# Side-chain swaps in a nanobody against a PIG-L family deacetylase

The target was a PIG-L family deacetylase from Oscillospiraceae: MSEPLRAMMIGAHPDDVDICTCGITKRLVSKGCIVRFVSMTTGNAGHQTMRGEELIKTRVAEAQKSAAYLGATYEILPFDDGRLTPSLEARETLMRTIRNFKPDVIFTNRACDYHPDHRATGQLVQDCSYLMGVPAICPDTPVLRKTPTILYWADGFTDPKPFRSDFARPADDDRETLFHVECCHASQFLDWLPWADDHVDLAGKTHEERVEYLRSTFNWDRGDVDEDVLACLTRQYGAEFAKTVRFAESWQVSEYGAPVSDALKELLIGLD

The starting nanobody, numbered sequentially along its chain, was: EVQLVESGGGLVQAGGSLRLSCVASGITISNNQVAWYRQPPGNERDWVATIILSITVYADSVKGRFTVSRDNAKNTLYLQMNSLEPEDTATYYCWDNKHDIWGQGTLVTVSS

The predicted pose of the binder on its target:
Amino acid sequence: MSEPLRAMMIGAHPDDVDICTCGITKRLVSKGCIVRFVSMTTGNAGHQTMRGEELIKTRVAEAQKSAAYLGATYEILPFDDGRLTPSLEARETLMRTIRNFKPDVIFTNRACDYHPDHRATGQLVQDCSYLMGVPAICPDTPVLRKTPTILYWADGFTDPKPFRSDFARPADDDRETLFHVECCHASQFLDWLPWADDHVDLAGKTHEERVEYLRSTFNWDRGDVDEDVLACLTRQYGAEFAKTVRFAESWQVSEYGAPVSDALKELLIGLD
Amino acid sequence: EVQLVESGGGLVQAGGSLRLSCVASGITISNNQVAWYRQPPGNERDWVATIILSITVYADSVKGRFTVSRDNAKNTLYLQMNSLEPEDTATYYCWDNKHDIWGQGTLVTVSS
């Protein structure tokens, strides 16, 4: 009897991993896999007026609701939002986190990103990849003798290099799941982000009114499959199937992680 | 052997109180993040409460009624449950994020 696959999704802020991996998380959990979410920061700068311990309490509660809905657990590391650097302290904290969980696969963002915390997170995961097998480094935790596979979730950045979809999976059945996950992060999707990005102030609105606002702006049917993802789906499933896909999750394999095993590939792209 | 052992469950009438304990052995319970979860009969496991960075956070369904705490000297996590309702009937589990381990659970039954 083999042990269940262990997946760790690593992001910079509470909501990053939930939003970016909700479909694959749902699938992995349904297959009996163990999923751990990690936020490098507490998210304590992500609001127009809420600050400090109040914001941390709010973001942690939202993250736990989201993880419970998806069947994952959520670890939140103590670094400050907007201030994450690929420091020795951050690297050693992340390395201990990885070694203690013992993932078979890590999902994270590329270091090619608009947000400095995202770039730092991507670099920190890369920095850990070789060093997690070195016993002299962080000797208070057992080495990880088998390097995990590292997958980058999709992004739209091109400088210095465009995202490459090595694997893609239909996500058309995951739209309600993603919507629910966004609603879990109420301080973000029902408050902060409308204010910051849409210039809409939802203060004074009821929870139901805020949810209706999000429902009205959410991408239910416009799709997100671009040329790169379509080509990937075509290679995997053939052109007739690929043309039917409106939404997809896609991944780029990191050269710093282990090769994708046949078992992992089946989880990523297998059709039931 | 590394394990978490929950205790303090039992049968209680609605409006009553119970205090659950979670004792770690073979490890020091996490200073970063520890939590209580519960699984109602025939339902999925729900998050109840978390201690993270000395901050306590609660699910909406238990806020104001439940208090989570930690005694580092005893290597123990606690859940004080007051004003219990029949909907609180579940098996309660503790979880330690650092070691990714769960206890075996302790059953709480709240009668109407």

Every structure and binding outcome here was computed, and none was checked by experiment.

## Trp95→Asp

The first mutant, Trp95→Asp in the nanobody's CDR3, left predicted affinity about the same. The tryptophan had rested against the target's Arg36, whereas aspartate found no lasting partner, and the binder's Asn97 lost its hydrogen bond to the target's Glu75. Neither contact seemed essential. The starting sequence remained the working design.

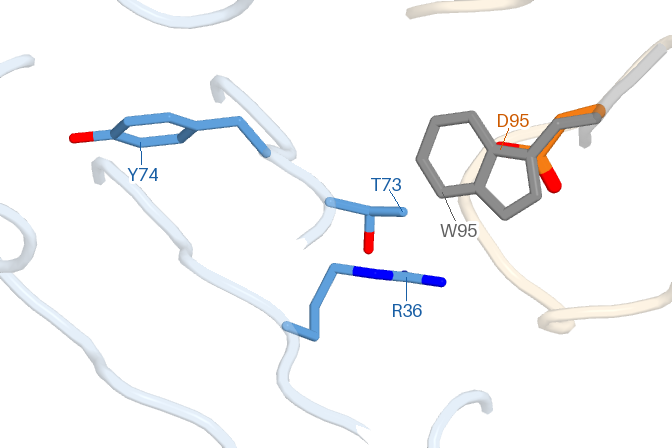
Trp95→Asp, with the old side chain in gray, the new one in orange, and target residues Arg36, Thr73 and Tyr74 in blue. Here and below, any dashes link polar atoms that lie close in one sampled model; the text counts only contacts that most of the models share.

## Ile52→Leu

Ile52→Leu, in CDR2, made no real difference in silico and was not kept. Isoleucine had touched the target's Val60 and Ile76. Leucine reached only Ile76, and the binder's Trp102 came away from the target's Thr73.

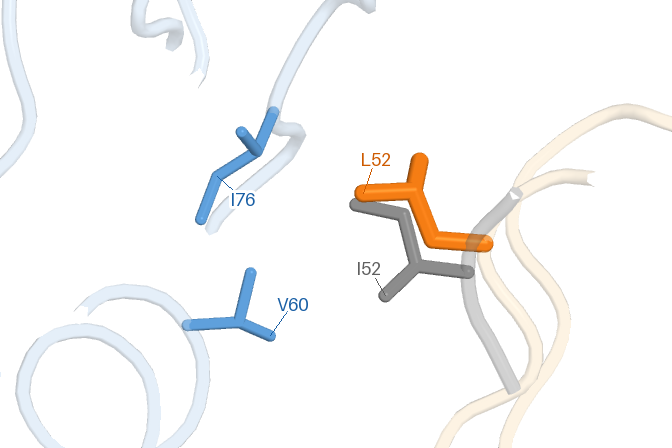
Ile52→Leu beside the target's Val60 and Ile76.

## Asp100→Arg

With Asp100→Arg in CDR3, the nanobody was predicted to bind far worse. Aspartate had formed salt bridges to Arg6 and Arg36 on the target's strands and leaned on its Phe101. The mutant could not be placed reliably, probably because a positive side chain now faced two positive arginines.

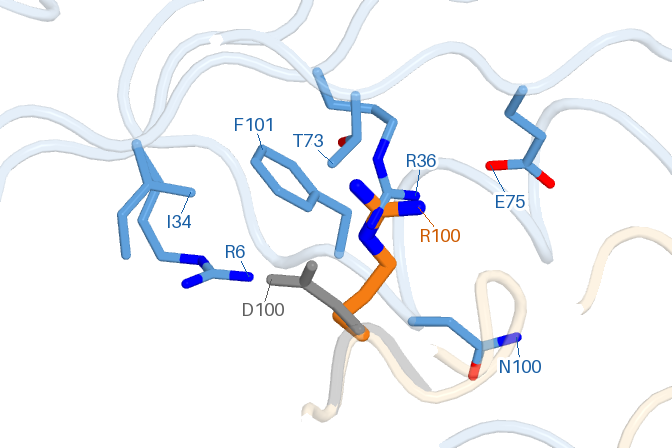
Asp100→Arg laid onto the earlier design's pose, near the target's Arg6, Arg36 and Phe101.

## Val57→Ile

The CDR2 swap Val57→Ile lowered predicted affinity. Valine had sat against Val60 and Ala61 on a target helix, and isoleucine kept both while also reaching the target's Lys57. The contacts did not explain the loss, though the extra methyl group may have fitted poorly against the helix.

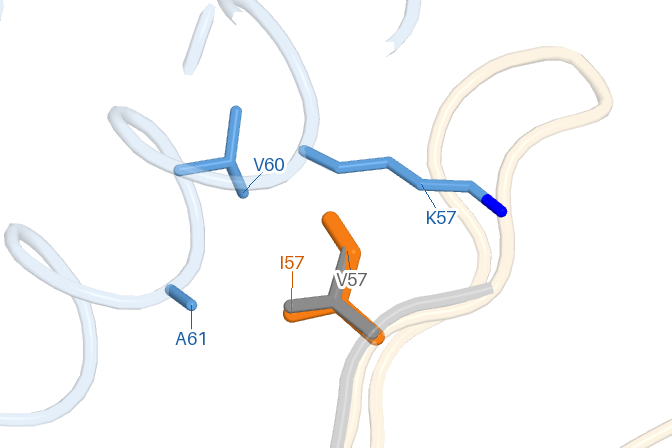
Val57→Ile with the target's Lys57, Val60 and Ala61.

## Asn31→Gly

Asn31→Gly, in CDR1, outperformed the working design in silico and replaced it. Neither residue had a stable contact with the target. Elsewhere, the binder's Gln33 lost its hydrogen bond to the backbone of the target's Ile76, while the binder's Ile55 and Asn97 eased away from the target's Glu53 and Glu75, respectively. Those losses could not account for a gain; perhaps glycine's backbone freedom suited the loop.

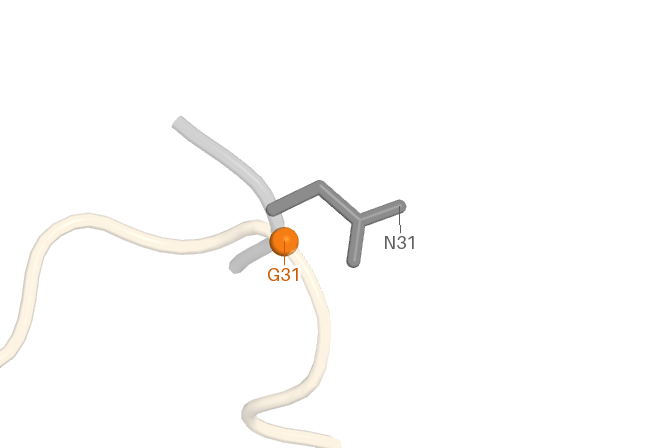
Asn31→Gly, with no target residue close enough to be drawn.

## Val57→Asp

By the model, Val57→Asp made binding much less likely. Valine's nonpolar contact with the target's Val60 and Ala61 gave way to a complex with no dependable arrangement. Burying a carboxylate there would presumably have stripped away its water with little in return.

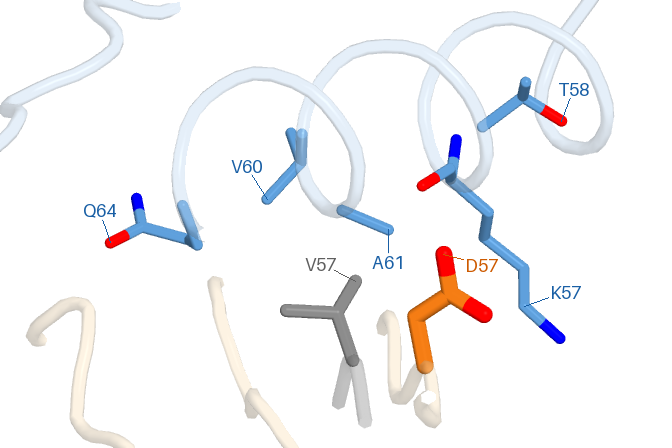
Val57→Asp near the target's Lys57, Val60, Ala61 and Gln64.

## Asn97→Asp

Predicted affinity was far lower after Asn97→Asp in CDR3. Asparagine had only grazed the target's Arg36 and Glu75, but aspartate pressed against Glu75, suggesting repulsion between the two acids. The binder's Gln33 and Ile55 regained their lost contacts, and its Lys98 made a backbone hydrogen bond to the target's Asn100, yet these did not compensate.

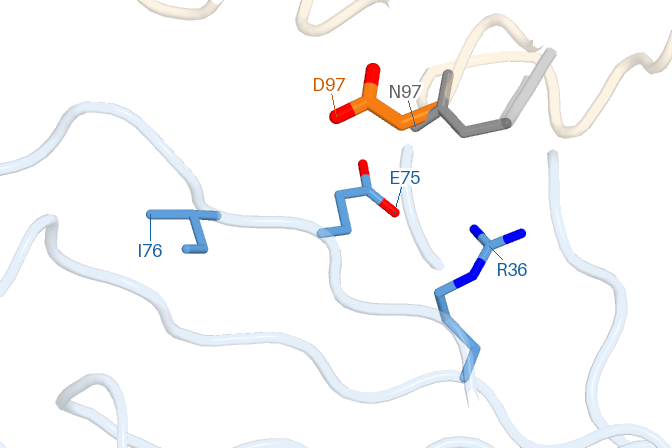
Asn97→Asp among the target's Arg36, Glu75 and Ile76.

## Val57→Ile on the Gly31 design

Val57→Ile, now made alongside Gly31, underperformed by a wide margin in silico. Isoleucine again added the target's Lys57 to valine's contacts with Val60 and Ala61, and the binder's Gln33, Ile55 and Asn97 recovered the contacts lost with Gly31. A setback on both backgrounds suggested that shape mattered more here than added contact.

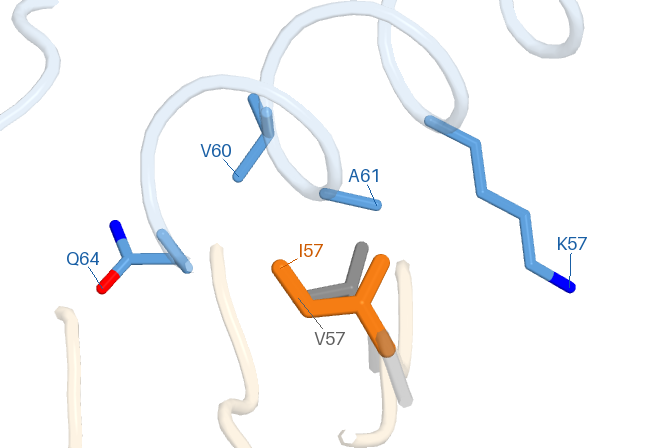
Val57→Ile facing the target's Lys57, Val60, Ala61 and Gln64.

## Asn97→Val

The Asn97→Val mutant was predicted to bind about as well as the working design, so asparagine stayed. Valine settled against the target's Glu75, which asparagine had merely brushed, and the binder's Gln33, Ile55 and Lys98 made the same gains as with aspartate. That comparison pointed to charge as aspartate's likely problem.

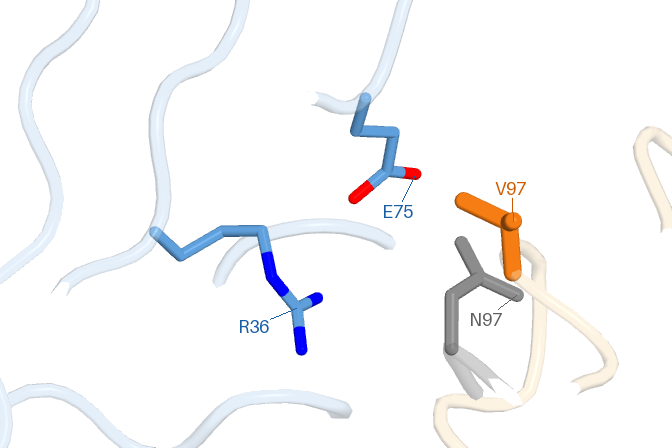
Asn97→Val next to the target's Arg36 and Glu75.

## Ile52→Val

Ile52→Val raised predicted affinity and joined Gly31 in the working design. Isoleucine had been lying against the target's Ile76, while the shorter valine only skimmed that residue and Val60. However, the binder's Gln33 recovered its hydrogen bond to the Ile76 backbone, its Ile55 met the target's Glu53 again, and its Asn97 gained a hydrogen bond to the target's Arg36. Less bulk may have let the surrounding residues seat better.

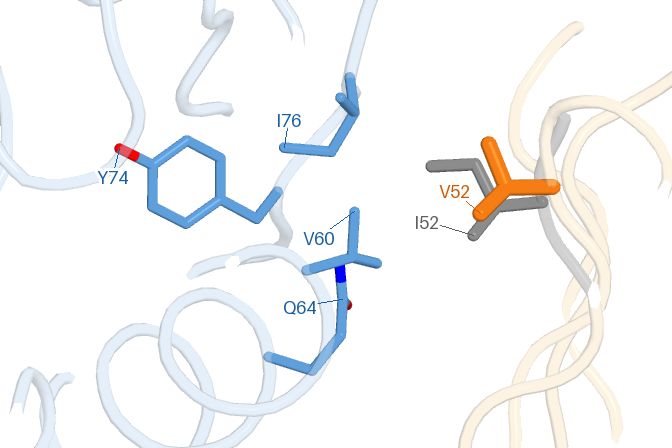
Ile52→Val with the target's Val60, Gln64, Tyr74 and Ile76.

## Leu53→Gly

After Leu53→Gly in CDR2, binding was about as likely as before, by the model. Leucine's contact with Pro78 in a target loop disappeared, as did the hold of the binder's Asn97 on the target's Arg36 and Glu75. The leucine thus appeared dispensable, but the swap was not carried forward.

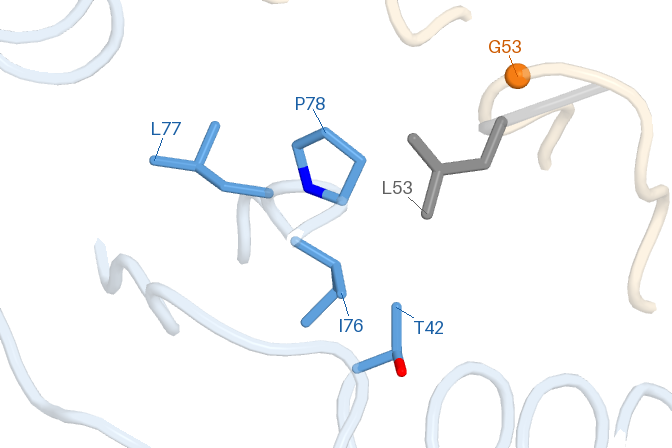
Leu53→Gly near the target's Thr42, Ile76, Leu77 and Pro78.

## His99→Glu

The CDR3 mutant His99→Glu was predicted to bind better and became the working design. Neither side chain engaged the target steadily, and the binder's Asn97 lost a hydrogen bond to the target's Arg36, so direct contacts offered no explanation. One possibility was longer-range attraction between glutamate and the target arginines around the binder's Asp100.

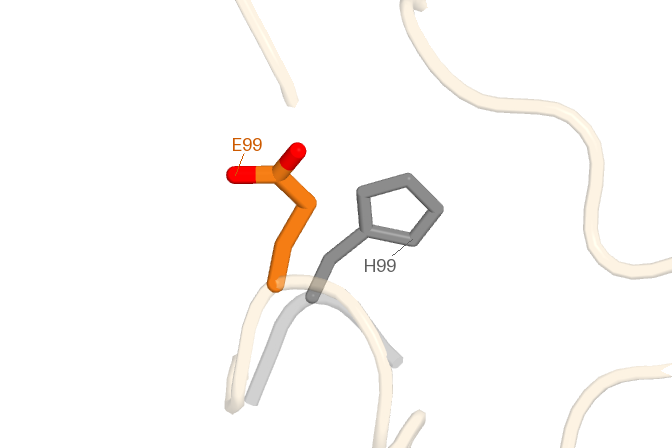
His99→Glu, with no target residue near enough to appear.

## Asp100→Gln

Asp100→Gln sent predicted affinity far lower. Aspartate had paired with the target's Arg6 and Arg36 and touched its Phe101; with glutamine, no trustworthy binding geometry emerged. Since a neutral polar residue fared badly, as arginine had, the negative charge itself seemed to be needed.

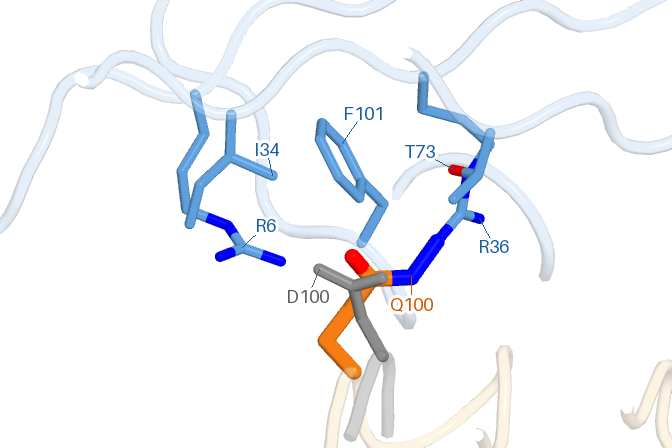
Asp100→Gln amid the target's Arg6, Ile34, Arg36, Thr73 and Phe101.

## Thr56→Glu

Thr56→Glu, in CDR2, roughly tied with the working design in silico and was set aside. Like threonine, glutamate made only glancing contact with the target's Lys57, forming no salt bridge despite the opposite charges. The binder's Lys98 also slipped off the target's Asn100.

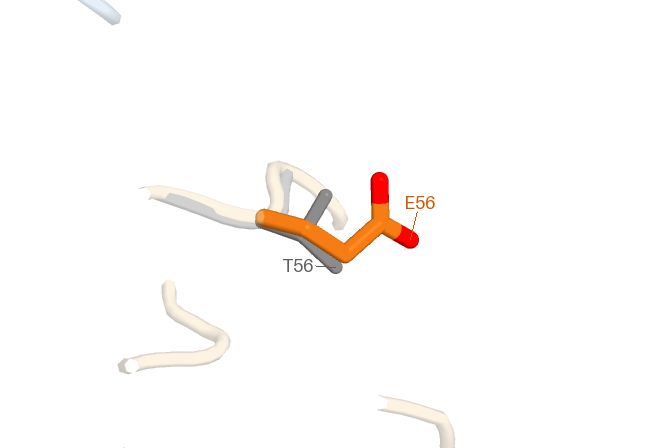
Thr56→Glu, with no target residue within drawing distance.

## Asn31→Gly/Ile52→Val/His99→Glu

The best design overall carried these three swaps and was predicted to bind far better than the start, with a confidently modelled interface. Its sequence was: EVQLVESGGGLVQAGGSLRLSCVASGITISGNQVAWYRQPPGNERDWVATIVLSITVYADSVKGRFTVSRDNAKNTLYLQMNSLEPEDTATYYCWDNKEDIWGQGTLVTVSS

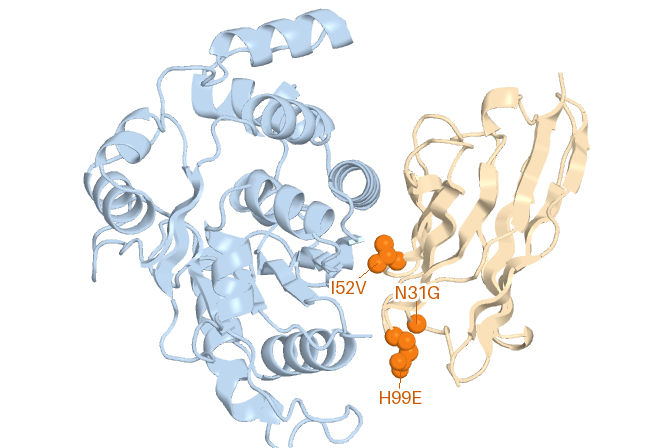
The whole final complex, with the target in pale blue, the binder in pale orange, and Asn31→Gly/Ile52→Val/His99→Glu as orange spheres.

So what did this target want? Above all, the predictions favored aspartate at binder position 100, facing the target's Arg6 and Arg36, and a compact, nonpolar valine at 57, against the target helix at Val60 and Ala61. Around these, the binder's Gln33 hydrogen-bonded to the target's backbone at Tyr74 and Ile76, while the binder's Trp47 and Ile55 lay along the helix and its Trp102 met the target's Thr73, though none of these four was varied.

The predictions also favored glycine at binder position 31, the smaller valine at 52 and glutamate at 99, all with little or no direct contact, and they tolerated the swaps tried at 53, 56 and 95. They argued for keeping 97 neutral beside the target's Glu75, and for avoiding an acid at 57 or 97, extra bulk at 57, and the loss of negative charge at 100.